A helical face beside a strand and a loop poses a mixed chemical problem: a binder must bury nonpolar side chains while accommodating charges and exposed backbone. Here that surface belongs to a bacterial RelE/ParE family toxin from a type II toxin-antitoxin system, and the binder is a nanobody.

Target sequence: MTLPGTARVEAAPNFLANLEGAHAFFVLQDADTAAARLAKLKSELREMVAILSWSPGSGRPARFMGTKSAQTRLKTAAVEQLAEQAGLPSLREYVIDRHIVLYAHSDNTVVLLAIKHQRQLIYAADTLPNTD

Starting nanobody: QVQLQESGGGLVQPGGSLRLSCAASGSTSNIIMMGWYRQDPGKGRELVALINDGGDTFYAGSVKGRFTISRDNAKNTVYLEMSSLKPEDTAVYYCNAQKWITEFTTAPFWGQGTQVTVSS

Folding the sequences together gives this model.
């Protein structure tokens, strides 16, 4: 079997917002180590991006879309909308140390959608009040 | 924005050797990795070998042990040393570069291809 060709990798605004949120959380926990923790996370993310650029299917299938409590389904609806808006056939998660990245992909395109700490049950998604 | 120029292809007998070169010019900063893909007529491109800026390499199973990828960072040039060539290695070989566009985004760039033909 031939391997997929190379893929372009893009980052959705929500992914970047989640990363800013992680940085803010690191500062709240310990301002003295926050910069180093963010730099380590960014280094791991860059390695992931490099892998996904030639092997988009390296993550695991996203499984948060199954049956869940009513409260959990309401909280995941915005993330499901992000995945739908990407318009790509596959949805996967990539595990990085203490974080998980949600991304959508085809054979030649990867879009990073969200990132969360592995202890979080759901991804945070931008559901701004003015986006009715 | 980056130009990739392949050279070194040609006709060789089974068991022979070739060295392919890919010189990168233009906006060559922020190249993540470079590599070689190959394509038979009417088929998709197949990964052959990759090398990142730290020198780590990856090879397709069909060429492992016979092909060696290397990089000269001063010349922005990547090489593919091909040995023990088989008729199955006959293809157009394409150089690829992946480049950072922004902090977490990338795009691929391709050379024009160079023909390798392994035939008696």

All structures and binding changes here are computed, not measured. Residues are numbered sequentially along each chain, without an antibody numbering scheme. Each step mutates the current lead, initially the starting nanobody, and only predicted improvements carry forward.

## Step 1: N96K

Should N96K be adopted, the target is predicted to be held more weakly. At this CDR3 position, asparagine and lysine both only graze target Thr6. The longer, charged side chain finds no partner, while binder Met33, Gln98 and Trp110 lose packing, suggesting a disturbed fit.

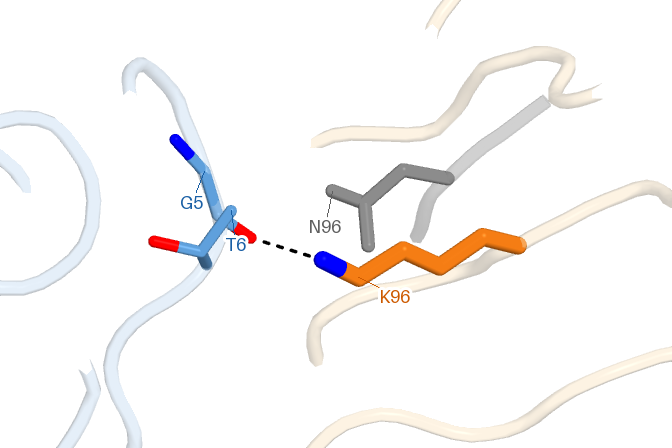
N96K near target Gly5 and Thr6, with the old side chain gray, the new one orange and target residues blue. Each close-up shows one of several predicted models, with close polar atoms joined by dashes; a bond that most other predictions lack is treated as absent in the text.

## Step 2: F104Y and P108R

If the binder takes on F104Y and P108R, both in CDR3, its engagement will likely be impaired. Phe104 nestles among the target's helical Phe15, Leu19, Lys42, Leu45 and Arg46. Tyrosine reaches target Leu16 but loses Lys42 and Arg46, while position 108 leaves target Arg8 for Thr6. A hydroxyl may suit this greasy pocket poorly, but either mutation could be responsible.

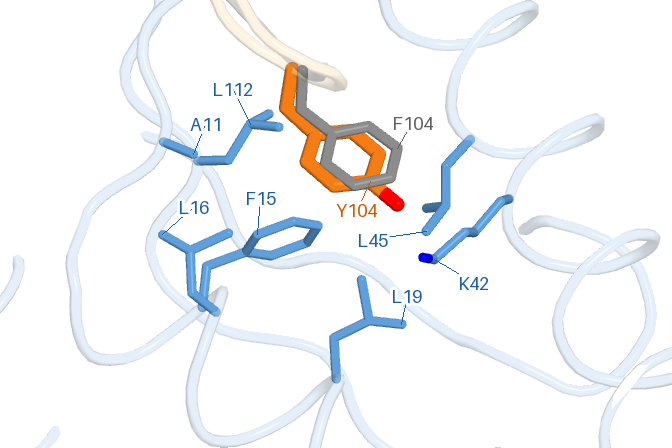
F104Y among target Phe15, Leu16, Leu19, Lys42 and Leu45.

## Step 3: F104M

By the model's reckoning, the F104M variant is a weaker binder than the current lead. Methionine retains target Lys42 and Leu45 but loses Phe15, Leu19 and Arg46. Hydrophobicity alone seems insufficient: a slender chain cannot fill the pocket as a broad ring does.

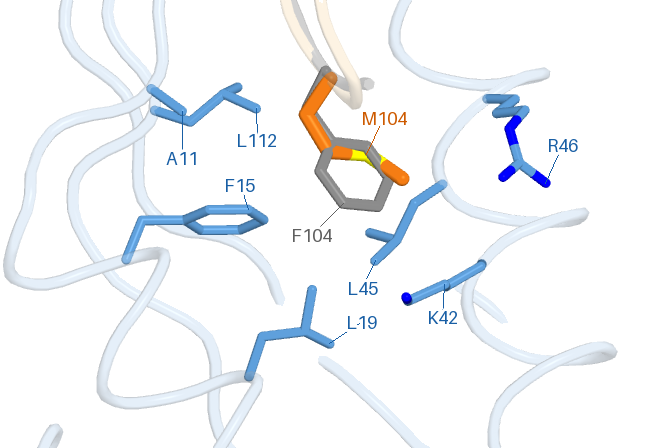
F104M among target Phe15, Leu19, Lys42, Leu45 and Arg46.

## Step 4: N96T and W100V

The variant with CDR3 mutations N96T and W100V loses predicted affinity. Position 96 still just brushes target Thr6. Trp100 lies against target Arg46 and Val49, whereas valine makes no lasting contact. Losing the large ring is the likelier cause, though it is not tested alone.

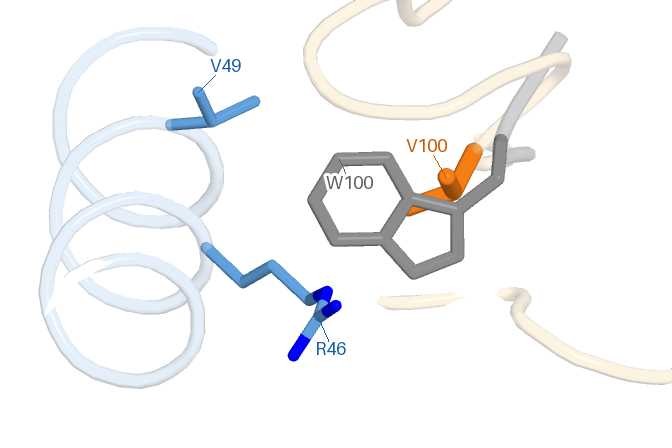
W100V beside target Arg46 and Val49.

## Step 5: E103G

Taken alone, the E103G variant is predicted to bind far less tightly than the current lead. Glu103, in CDR3, rests against target Lys42 and forms a salt bridge with it. Glycine removes that charge and may loosen the loop, but the variant's pose is too uncertain to interpret.

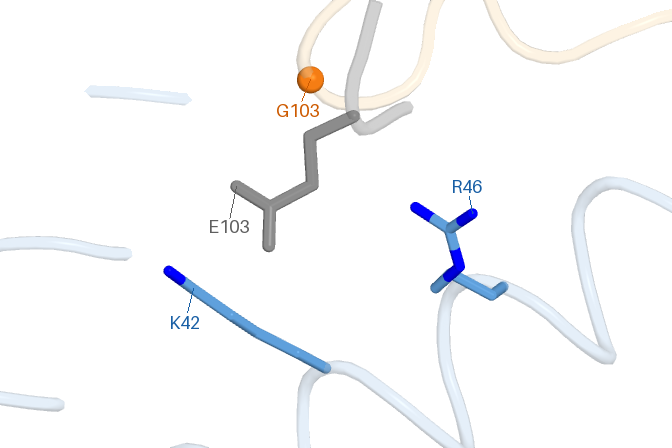
E103G near target Lys42 and Arg46.

## Step 6: F58M and N96K

The computed outcome for F58M with N96K, relative to the current lead, is a loss. In CDR2, Met58 keeps phenylalanine's contact with target Trp54 and adds Pro4. Lys96 now hydrogen-bonds to target Thr6, yet binder Met33, Gln98 and Trp110 lose the same packing as in step 1. New hydrogen bonds need not mean a better interface.

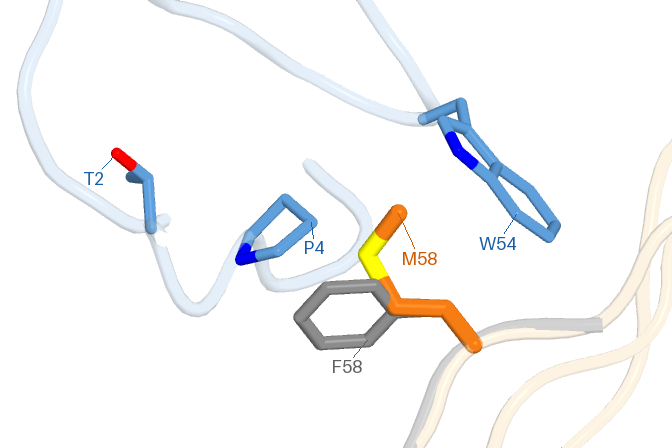
F58M near target Thr2, Pro4 and Trp54, with the old binder laid onto the new pose.

## Step 7: E103D

Should E103D be adopted, the expected hold on the target is weaker. Aspartate forms salt bridges with both target Lys42 and Arg46, but loses glutamate's packing against Lys42, and binder Gln98 shifts toward target Gly5 and Thr6. The shorter side chain may pull the loop out of position, so reach appears to matter alongside charge.

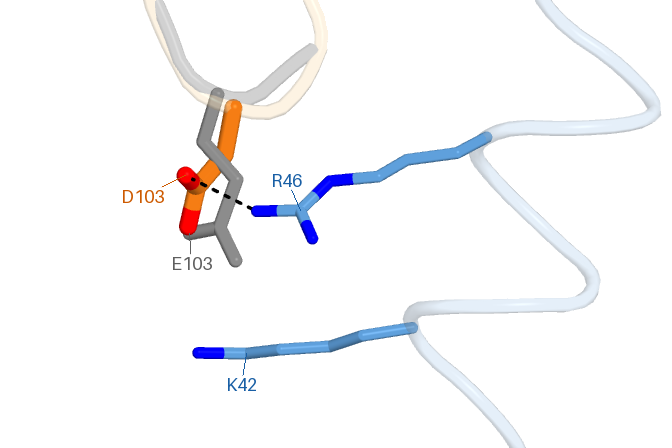
E103D beside target Lys42 and Arg46.

## Step 8: F58D

If the binder takes on F58D, its engagement will likely be about preserved. Aspartate gives up the contact with target Trp54 and finds no steady replacement, suggesting that the phenylalanine ring contributes little overall. The current lead stays.

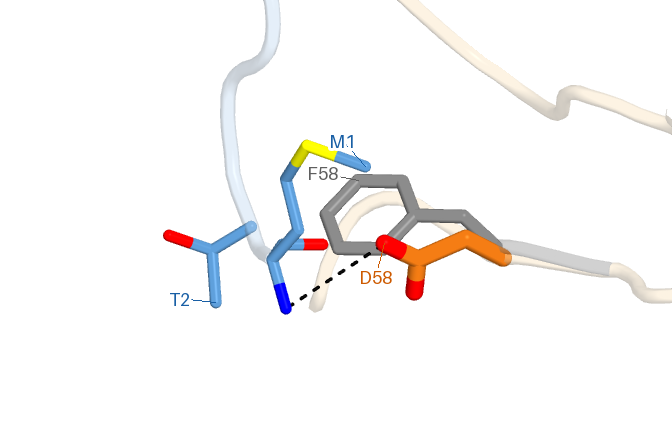
F58D near target Met1 and Thr2, with the old binder laid onto the new pose.

## Step 9: A107V

By the model's reckoning, the A107V variant binds more weakly than the current lead. Both CDR3 side chains merely skim target Arg8. Despite added packing nearby, binder Gln98 loses its hydrogen bond to the backbone of target Ala7. Branched bulk may nudge the loop while offering the arginine nothing.

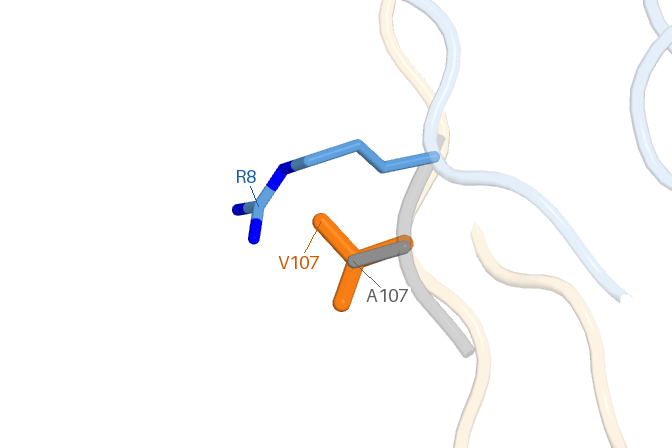
A107V beside target Arg8.

## Step 10: M33F

The M33F variant loses affinity in the prediction. Met33, in CDR1, touches both target Ala50 and Trp54, while phenylalanine keeps only Trp54. A flexible chain probably follows this helical surface better than a rigid ring.

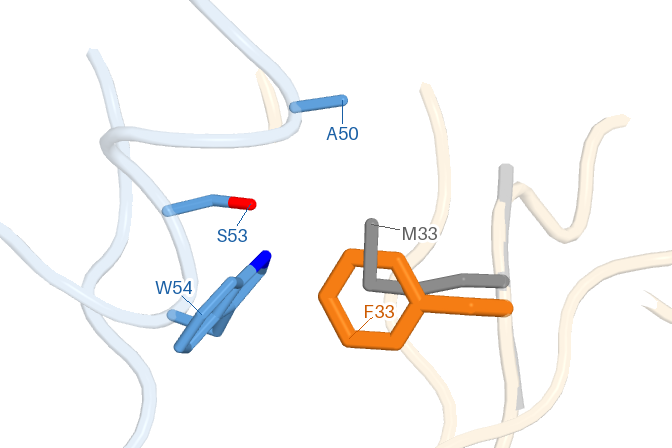
M33F near target Ala50, Ser53 and Trp54.

## Step 11: F58V

Taken alone, F58V may well bind more tightly than the current lead, according to the model, and it carries forward. Valine touches target Trp54 just as phenylalanine does, so the contacts do not explain the gain. A compact nonpolar group may simply fit more comfortably.

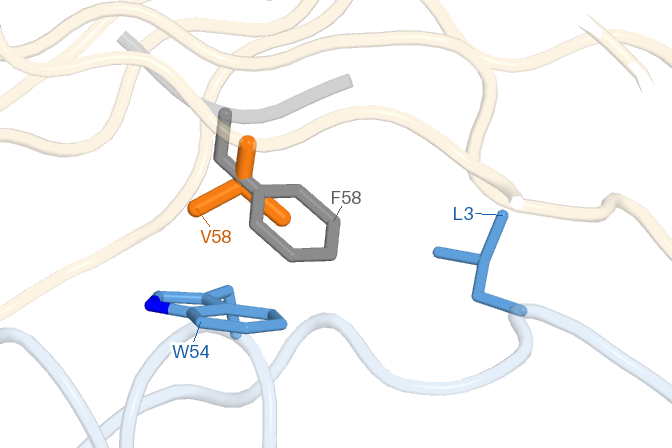
F58V near target Leu3 and Trp54.

## Step 12: T105G and A107E

For the CDR3 pair T105G and A107E, the computed outcome against the current lead is a gain, and both are kept. Glycine gives up threonine's contact with target Glu10, while Glu107 turns a glancing contact with target Arg8 into a salt bridge. Binder Arg45 and Gln98 also gain hydrogen bonds, to the target's Pro4 backbone and Thr6 respectively. Charge pairing is a plausible reason, but neither mutation is isolated.

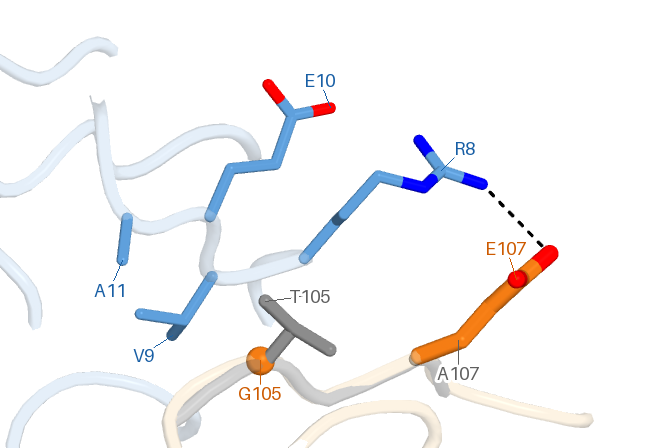
T105G and A107E along target Arg8, Val9, Glu10 and Ala11.

## Step 13: I32F and N52D

Should I32F and N52D be adopted, the target is predicted to be held more tightly, so this becomes the current lead. In CDR1, Phe32 covers target Ala50 as isoleucine does, while position 52 in CDR2 has no steady contact either way. Binder Met33 leaves Ala50, and Gln98 and Thr106 gain packing against target Thr6 and Val9. The interface may settle better, but credit cannot be divided.

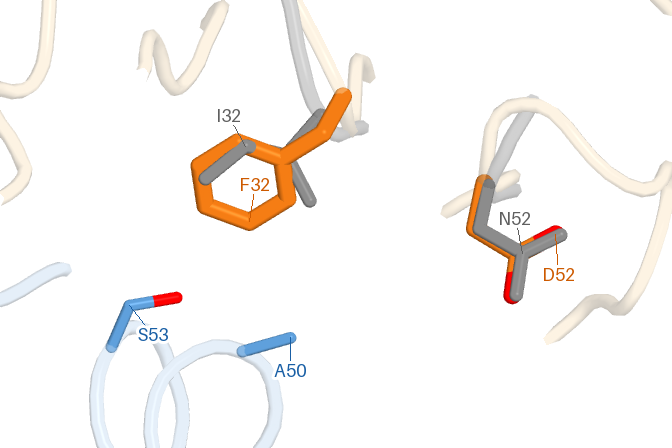
I32F and N52D near target Ala50 and Ser53.

## Step 14: F32A and V58M

If the binder takes on F32A and V58M, its engagement will likely suffer. Met58 still meets target Trp54, but Ala32 loses target Ala50, which binder Met33 regains. Binder Gln98 also loses its hydrogen bond to the backbone of target Ser53. Both lost bulk at 32 and added length at 58 could contribute.

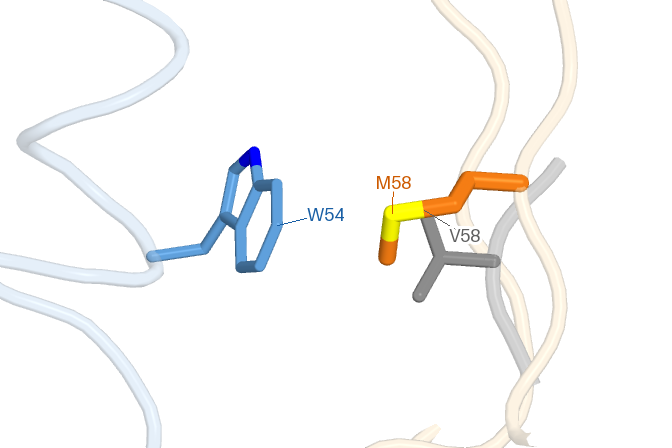
V58M beside target Trp54.

## Step 15: T102A and T106N

By the model's reckoning, CDR3 mutations T102A and T106N give a weaker binder than the current lead. Alanine drops a faint contact with target Arg46. Asn106 keeps threonine's bonds to the backbone of target Val9 and adds one to Ala7, while binder Gln98 loses its own bond there. Asparagine may merely displace an existing partner, though the pairing leaves the cause open.

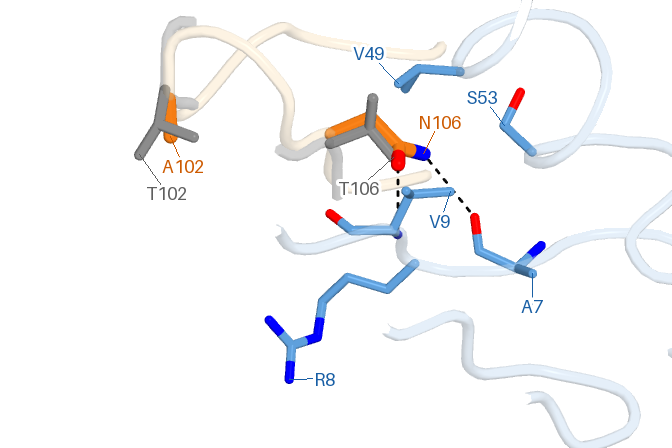
T102A and T106N near target Ala7, Arg8, Val9, Val49 and Ser53.

## What the target asks of a binder

The best design is that of step 13, carrying I32F, N52D, F58V, T105G and A107E. Its interface is modelled with confidence, and its predicted binding is far better than the start's.

Final nanobody: QVQLQESGGGLVQPGGSLRLSCAASGSTSNIFMMGWYRQDPGKGRELVALIDDGGDTVYAGSVKGRFTISRDNAKNTVYLEMSSLKPEDTAVYYCNAQKWITEFGTEPFWGQGTQVTVSS

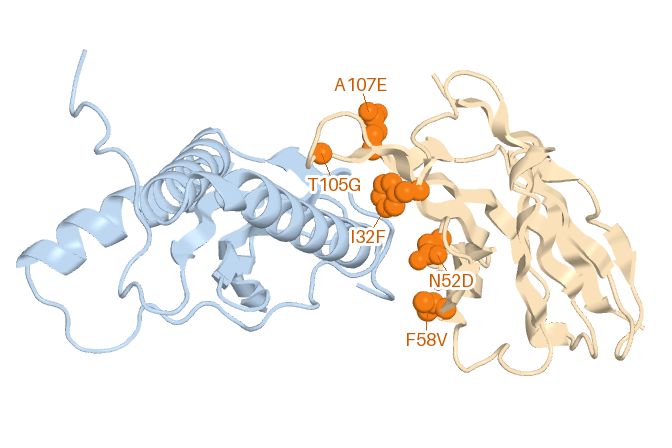
The final complex, with the target pale blue, the binder pale orange and side chains that differ from the start as orange spheres.

The predictions favor a CDR3 that combines rings with well-placed acids. Binder Phe104 fills the pocket around target Phe15, Leu19 and Leu45, and Trp100 covers target Arg46 and Val49. Binder Glu103 and Glu107 pair with target Lys42 and Arg8, while Gln98 and Thr106 satisfy the target's backbone at Ala7, Ser53 and Val9.

Around target Ala50 and Trp54, the favored binder is nonpolar, with bulk at 32, flexible methionine at 33 and compact valine at 58.

The predictions argue against removing or shortening the acid at binder position 103, trading the ring at 104 for methionine, and introducing lysine at 96, valine at 107 or phenylalanine at 33. Extra polar contacts do not appear to pay when the surrounding fit is disturbed.